# Reading a nanobody's interface with an acyltransferase

The starting design is a nanobody (VHH) modelled with its three CDR loops and part of its framework resting against an acyltransferase from Actinomycetes. Every structure and binding outcome here is a computational prediction, not a measurement.

Target sequence: MSSLVRPGVIFRDRKVSIGSGSTVNYRCIFDNRVGVEVGNSVGIGIGVVFLNTDHNTDDPASRAGKSIWGPISVGDGAFIGSGSTILPGVSIGEGCVIGAGAVVTKDCLPHGLYAGTPAKRIRDLPLPSADTERALNVG

Starting nanobody: EVQLVESGGGLVQPGGSLRLSCAASGGTFSSNNMGWFRQAPGKEREFVAAIFLRSGFAAYADSVKGRFTISADNSKNTAYLQMNSLKPEDTAVYYCAKKGDGIFRDWGQGTLVTVSS

Predicted complex (target, then binder):
Amino acid sequence: MSSLVRPGVIFRDRKVSIGSGSTVNYRCIFDNRVGVEVGNSVGIGIGVVFLNTDHNTDDPASRAGKSIWGPISVGDGAFIGSGSTILPGVSIGEGCVIGAGAVVTKDCLPHGLYAGTPAKRIRDLPLPSADTERALNVG
Amino acid sequence: EVQLVESGGGLVQPGGSLRLSCAASGGTFSSNNMGWFRQAPGKEREFVAAIFLRSGFAAYADSVKGRFTISADNSKNTAYLQMNSLKPEDTAVYYCAKKGDGIFRDWGQGTLVTVSS
């Protein structure tokens, strides 16, 4: 299986990996200065923004201070709802669902529904069954 | 608290090779990312390479792609940077970095690489 990238997606750089069976929907933005890794069978909704770079804000005279870099990982089978923003350094665990419009500021443990600004784990999602887990591991 | 110790820097002629090592100790290890950055005198620290430990995906700055290779040995908690076909513009202090609290926060003290005739 191949990946599908819809029109209007912006890649700031070539530092991106998108696994097989994954879809990147219209108008997503990858600020991928130090890497964005997207696993297999991931669904990324419309207009999702991935940020690799931020600034140290400790100096009140210059809040946009020295660059901070944070790579992003999205685990296999995750679904990221449209309009979400993924902050630098976030790892989204396998099988996570990120609700539409979420701002993900911290790592998401696998098989959870996360939503809100900032995103919080709302509930656990079903774990793979023995048959489903066998099929996923063949992959 | 993660401690990072870089080694392998030195003086090398243009076209030569060096292998940098970054040994990590302390802290909790997970599927975190490791990276290499460098800083030449009078310049801002710049990205060189990062490796995504879970998948093995490696990202490189355009200036080093094809010449440098990042790798890791999780059993030794060590990242490596193989630097081939070195050029004078590669002269810099090289820093190993490990992702902590979502960003590249944990830094070593650096190892100097000088590429000169």
């Amino acid at each position: 299986m191949s990946s599908l990238v819809r029109p209007g997606v912006i890649f700031r750089d070539r530092k991106v990996s998108i696994g097989s069976g994954s879809t990147v929907n219209y108008r997503c933005i990858f600020d991928n200065r130090v890497g964005v890794e997207v696993g297999n069978s991931v669904g990324i909704g419309i207009g999702v923004v991935f940020l690799n770079t931020d600034h140290n804000t400790d100096d009140p005279a210059s809040r946009a201070g020295k660059s901070i870099w944070g790579p992003i990982s999205v685990g296999d089978g995750a679904f990221i709802g449209s309009g979400s923003t993924i902050l630098p350094g976030v790892s989204i665990g396998e099988g996570c669902v990120i609700g539409a419009g979420a701002v993900v500021t911290k790592d998401c443990l696998p098989h959870g529904l996360y939503a809100g600004t900032p995103a919080k784990r709302i509930r656990d999602l079903p774990l793979p069954s023995a048959d489903t887990e066998r099929a996923l591991n063949v992959g | 608290e993660v401690q990072l110790v870089e080694s392998g820097g030195g003086l090398v002629q243009p076209g030569g090779s060096l292998r940098l090592s970054c040994a990590a100790s302390g802290g909790t290890f997970s599927s975190n990312n490791m990276g290499w950055f460098r800083q030449a005198p009078g310049k801002e620290r710049e990205f060189v390479a990062a490796i995504f430990l879970r998948s093995g995906f490696a990202a490189y700055a355009d200036s080093v792609k094809g010449r440098f290779t990042i790798s890791a040995d999780n059993s030794k908690n060590t990242a490596y940077l193989q630097m081939n076909s070195l050029k004078p513009e590669d002269t810099a202090v090289y820093y190993c970095a490990k992702k902590g609290d979502g960003i590249f926060r944990d830094w070593g003290q650096g190892t100097l690489v000088t590429v000169s005739s």

Residues are numbered sequentially along each chain, not by an antibody scheme. Swaps always refer to the binder.

In CDR2, Phe52 lies on the target's Gly35, Glu37 and Pro71, and Phe57 covers target residues Lys15, Val16 and Ser17. Binder Arg54 and Ser55 both engage target Glu37. The target's Trp69 is surrounded by Phe37 and Trp107 from the framework and Ile103 and Phe104 from CDR3. Binder Lys99 reaches target Gly89 and Ser91.

Each mutant is made from, and compared with, the best design so far.

## Around the target's Glu37 and Trp69

Q: What is F52W/S55E likely to do to binding?

A: Likely diminish it greatly. Phe52 lay against target Gly35, Glu37 and Pro71, and Ser55 hydrogen-bonded to Glu37, but the mutant cannot be placed reliably. Tryptophan may be too bulky, and glutamate may repel Glu37. Either could be responsible.

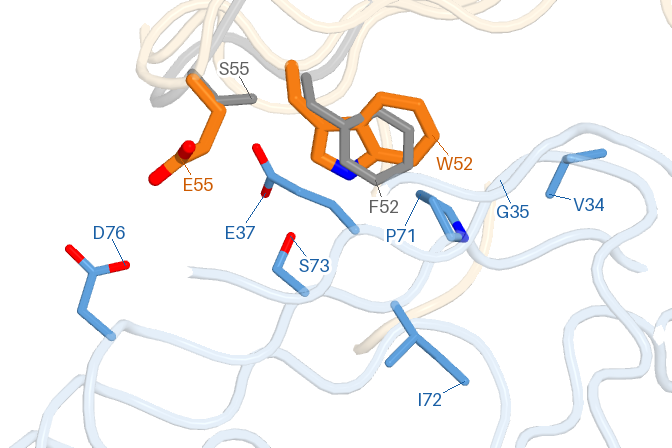
F52W/S55E is laid onto the earlier pose near target Gly35, Glu37 and Pro71, with old side chains gray, new ones orange and target residues blue. These views use one predicted model apiece and draw its polar contacts as dashes; the description keeps to bonds found in a majority of the models.

Q: Would you classify G102T as affinity-enhancing, affinity-reducing or neutral?

A: Neutral, by prediction. Gly102 in CDR3 only grazes the target around Pro88 and Gly89. Threonine settles against Gly89, so there seems to be room but little to gain. The swap is not kept.

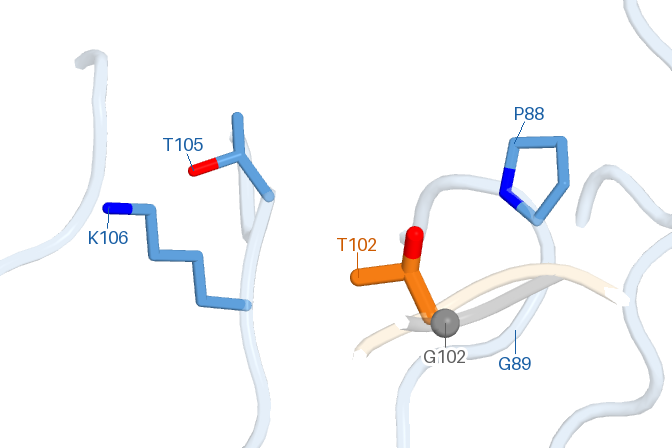
G102T is shown beside target Pro88, Gly89, Thr105 and Lys106.

Q: Does N33W/S55N tend to improve or spoil predicted binding?

A: It seems to do neither. In CDR1, Asn33 touched target Pro71, and tryptophan extends to Gly35, Glu37 and Ile72 as well. However, binder Phe52 loses Gly35 and Pro71, so one ring may simply be taking another's place. Asn55 preserves the hydrogen bond to target Glu37. The starting design stays.

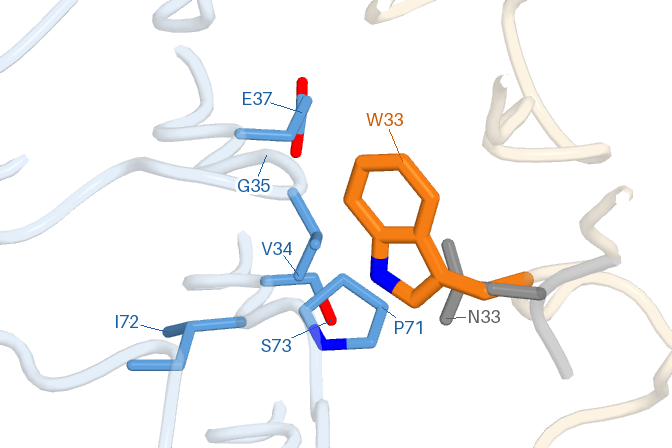
N33W is shown with target Gly35, Glu37, Pro71 and Ile72.

Q: What does R54A/I103N do to computed affinity?

A: Lowers it sharply. Alanine cannot make Arg54's salt bridge to target Glu37, and polar asparagine replaces an isoleucine that nestled against target Ile68 and Trp69. No dependable pose emerges, and the two effects cannot be separated.

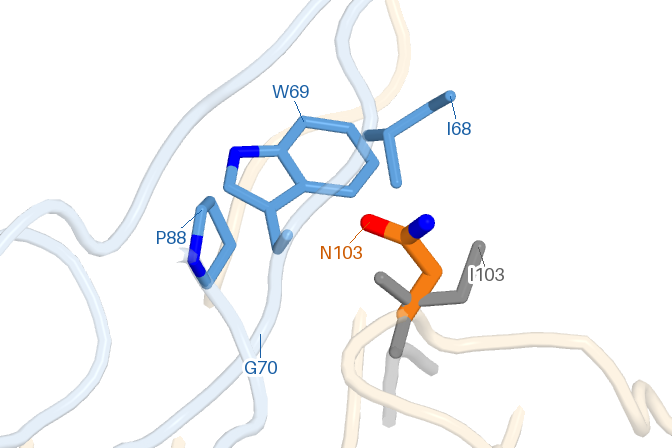
I103N is laid onto the earlier pose beside target Ile68, Trp69, Gly70 and Pro88.

Q: Up, down or flat: where does A59T/F104L send predicted binding?

A: Up. In CDR2, Thr59 keeps alanine's contact with target Lys15 and adds a hydrogen bond to the Val34 backbone, which its hydroxyl makes possible. Leu104 rests on target Trp69 and Gly70, although this model lacks Phe104's Pro71 contact and backbone bond to Trp69. Binder Phe52 gains target Val36, and binder Asp62 moves away from the like-charged target Asp13. Neither swap can claim sole credit, and both enter the best design so far.

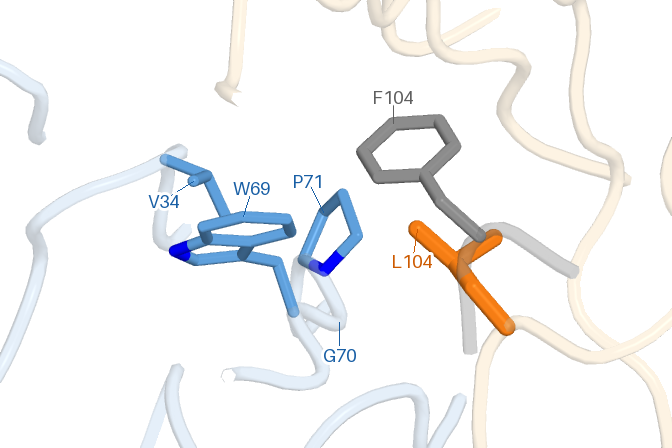
F104L is shown with target Val34, Trp69, Gly70 and Pro71.

## CDR2 on the target's strands

Q: In deciding which designs to keep, should we expect F52R to bind better or worse than the best design so far?

A: Far worse. Phe52 now spans target Gly35, Val36, Glu37, Pro71, Ile72 and Ser73, while the arginine mutant has no convincing fit. Target Glu37 might seem to invite a positive charge, but this lone swap suggests that a flat, nonpolar ring matters more.

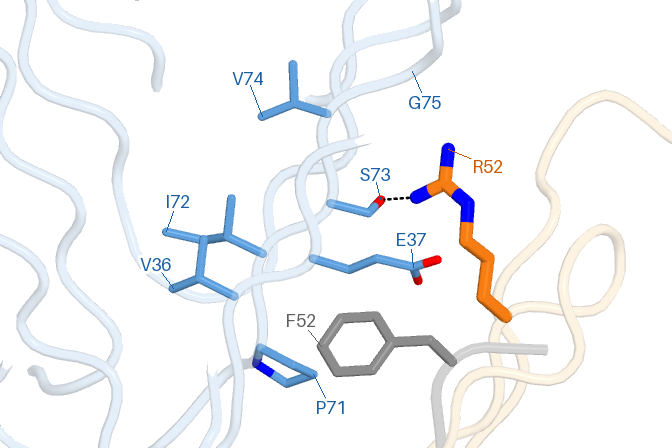
F52R is shown with target Val36, Glu37, Pro71, Ile72 and Ser73.

Q: What is the likely effect of F57H on binding?

A: A large loss. Phe57 lies across target Lys15, Val16, Ser17 and Glu37, and with histidine the complex becomes uncertain. A smaller, more polar ring probably covers this surface poorly.

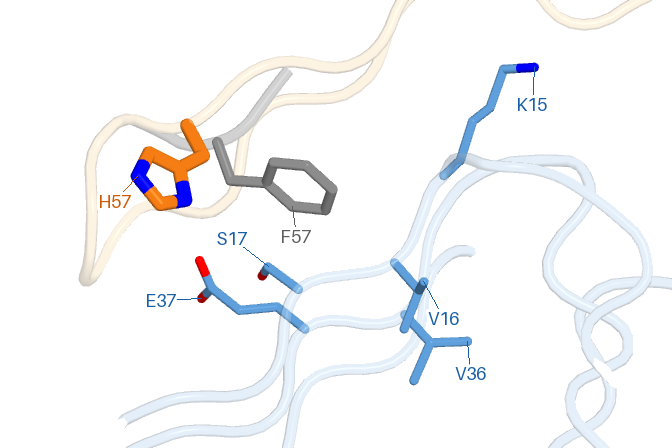
F57H is shown with target Lys15, Val16, Ser17 and Glu37.

Q: Is T59L/G102E predicted to be affinity-enhancing, affinity-reducing or neutral?

A: Strongly affinity-reducing, with no trustworthy pose. Leucine lacks the hydroxyl that Thr59 can offer the target's Val34 backbone. Glutamate puts bulk and charge where Gly102 skimmed the target's Pro88 loop. Threonine was tolerated there, but glutamate may not be. The blame cannot be divided.

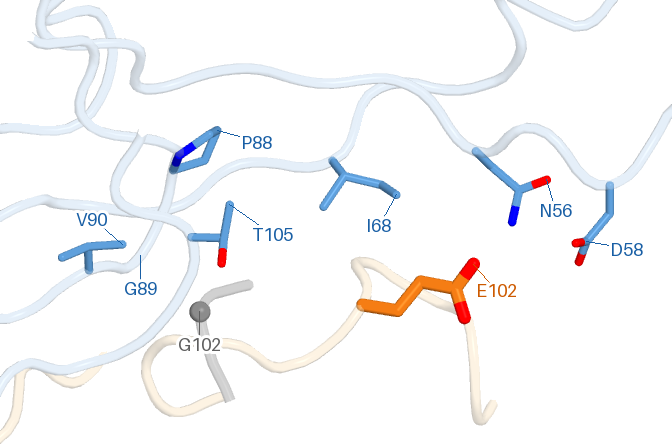
G102E is laid onto the earlier pose near target Asp58, Ile68, Pro88 and Gly89.

## CDR1 and CDR3 beside the target's Ser91

Q: Would N33H/L53V/R105D tend to improve or spoil binding in the model?

A: It tends to improve it. Asn33 merely leaned on target Pro71. His33 lies against Pro71 and Gly89 and hydrogen-bonds to their backbones and to target Ser91, while binder Lys99 stops leaning on Gly89. Positions 53 and 105 make no lasting target contact before or after. Histidine's compact polar ring is a plausible cause, though it is not tested alone. All three swaps are carried forward.

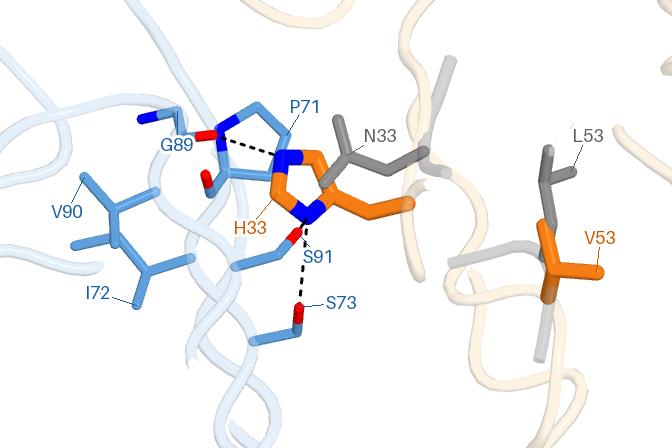
N33H/L53V is shown with target Pro71, Ile72, Gly89 and Ser91.

Q: Tell me what S31T does to predicted affinity.

A: Lowers it. Ser31 in CDR1 hydrogen-bonds to target Ser91 in this design, and threonine loses that bond despite having a hydroxyl too. Its extra methyl may interfere with the geometry. Binder Lys99 regains its contact with target Gly89, but the swap is dropped.

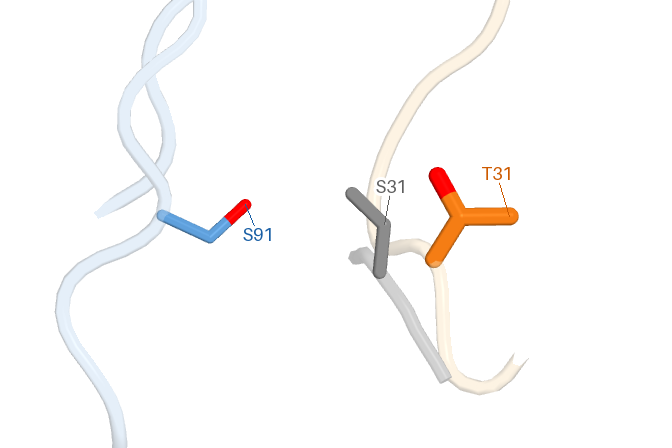
S31T is shown beside target Ser91.

Q: Is modelled binding up, down or flat with K99R/G100L?

A: Flat. Lys99, here lying against target Ile68, Gly70 and Pro88, becomes an arginine that touches Gly89 and forms a salt bridge with target Asp107. Leu100 retains glycine's backbone bond to target Trp69 and adds side-chain contact. The new contacts may only offset the lost ones, and neither swap is kept.

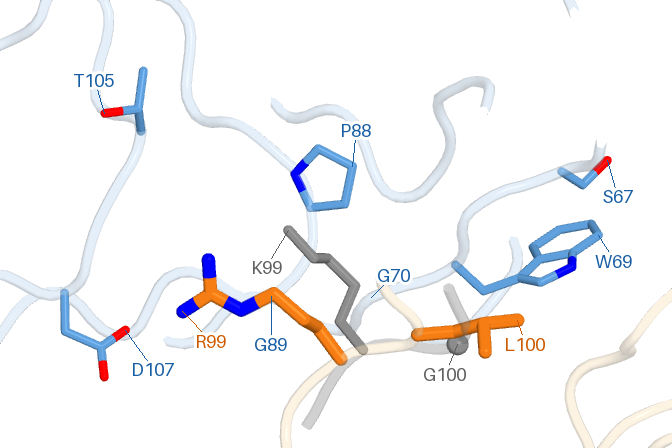
K99R/G100L is shown with target Trp69, Gly70, Pro88, Gly89 and Asp107.

## The CDR1 and CDR2 face

Q: Should H33R/F52M/F57Y be expected to bind better or worse than the best design so far?

A: Far worse, and its position on the target is unresolved. It disturbs His33's bonds around target Ser91, removes Phe52's ring from the Gly35 and Pro71 patch, and adds a hydroxyl to the ring lying on target Val16 and Ser17. Any of these could contribute.

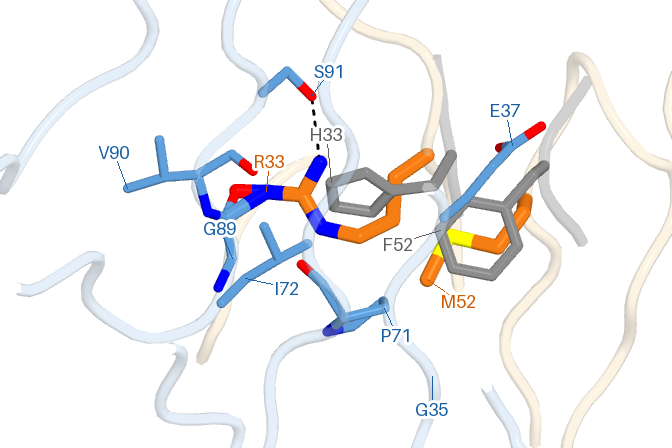
F52M and H33R are shown with target Gly35, Glu37, Pro71, Gly89 and Ser91.

Q: What is N32S likely to do to binding?

A: Likely enhance it. Asn32 in CDR1 only brushes target Ser73 and Ser91, serine makes no persistent contact, and binder Phe57 loses target Lys15. These contacts do not explain the gain, though a subtle change in loop shape might. Ser32 joins the best design so far.

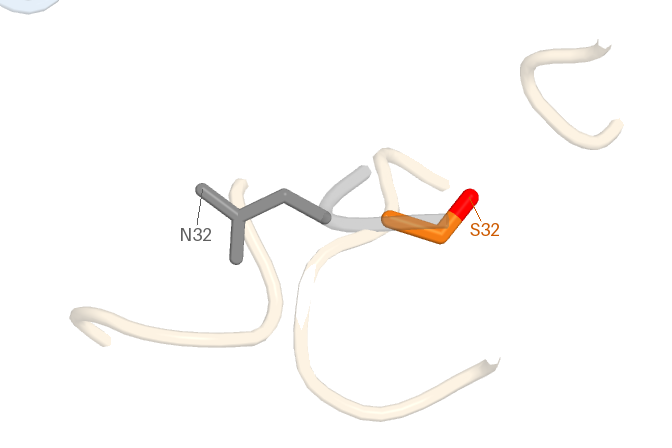
N32S is shown with the old binder laid onto the new pose and no target residue close enough to draw.

Q: How would you classify the predicted effect of F52M/T59H/L104V on affinity?

A: Strongly affinity-reducing. The binder shifts, and Met52 keeps target Gly35, Glu37 and Pro71 but loses Val36, Ile72 and Ser73. His59 touches target Val34 and Pro71, giving up threonine's backbone bond and Lys15 contact. Val104 lets go of target Trp69 and Pro71, including the backbone bond to Trp69 that Leu104 makes in the best design so far.

The binder's His33, Phe37 and Phe47 also lose their links to target Ser91, Trp69 and Lys15, respectively. A new salt bridge from binder Arg54 to target Asp76, and closer contact between Ser55 and target Glu37, evidently do not compensate. No single swap can be blamed.

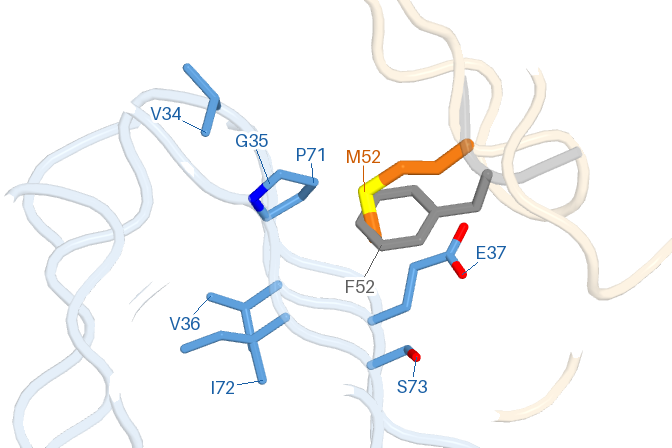
F52M is shown with target Gly35, Val36, Glu37, Pro71, Ile72 and Ser73.

Q: With Ser32 in place, does S31T tend to improve or spoil predicted binding?

A: It seems to do neither. Ser31 no longer bonds to target Ser91, and threonine makes no stable contact either. The earlier penalty probably depended on having that bond to lose. Ser31 stays.

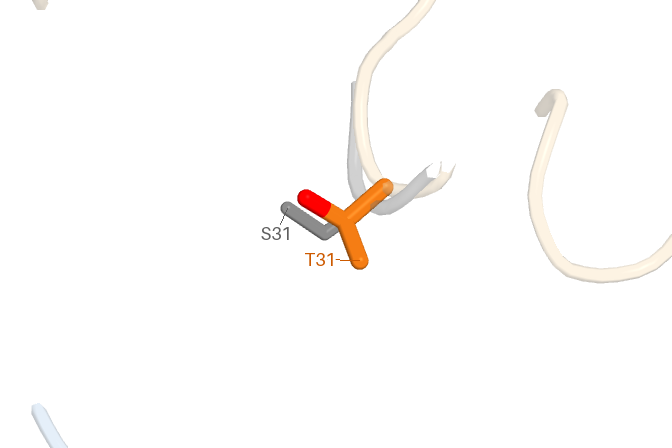
S31T is shown with no target residue close enough to draw.

## What this target wants

The best design overall carries N32S/N33H/L53V/A59T/F104L/R105D. It is predicted to bind far better than the start, and its interface is modelled with confidence.

Final nanobody: EVQLVESGGGLVQPGGSLRLSCAASGGTFSSSHMGWFRQAPGKEREFVAAIFVRSGFATYADSVKGRFTISADNSKNTAYLQMNSLKPEDTAVYYCAKKGDGILDDWGQGTLVTVSS

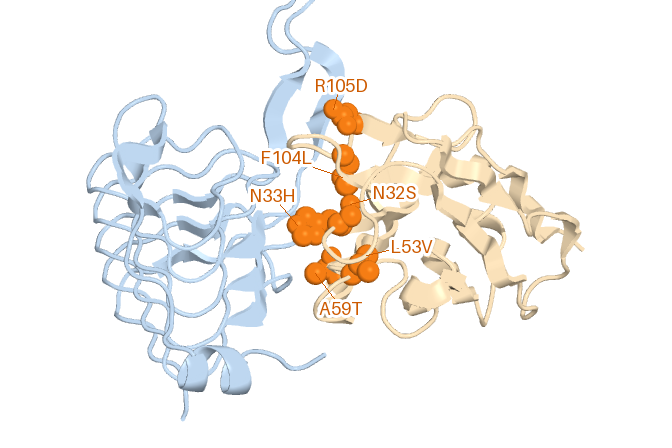
The final complex shows the target in pale blue and the binder in pale orange, with side chains that differ from the start as orange spheres.

The predictions favor phenylalanine at binder positions 52 and 57, covering the target around Gly35, Pro71 and Val16. Arginine at 52 and histidine at 57 are each very costly alone, and every other mutant altering either ring also fares badly.

They favor nonpolar cover for target Trp69, supplied by Ile103, Leu104, Phe37 and Trp107, with framework Arg45 alongside. Small or compact polar side chains suit the surrounding sites: Thr59 for the target's Val34 backbone, His33 for Ser91, and serine or asparagine at 55 for Glu37. Binder Lys99 pairs with target Asp107, and serine is preferred to asparagine at 32.

On the weaker evidence of combined swaps, the predictions discourage glutamate at 55 or 102, bulky residues at 59, asparagine at 103 and valine at 104. Extra contacts are not enough by themselves, particularly when they displace ones the binder already has.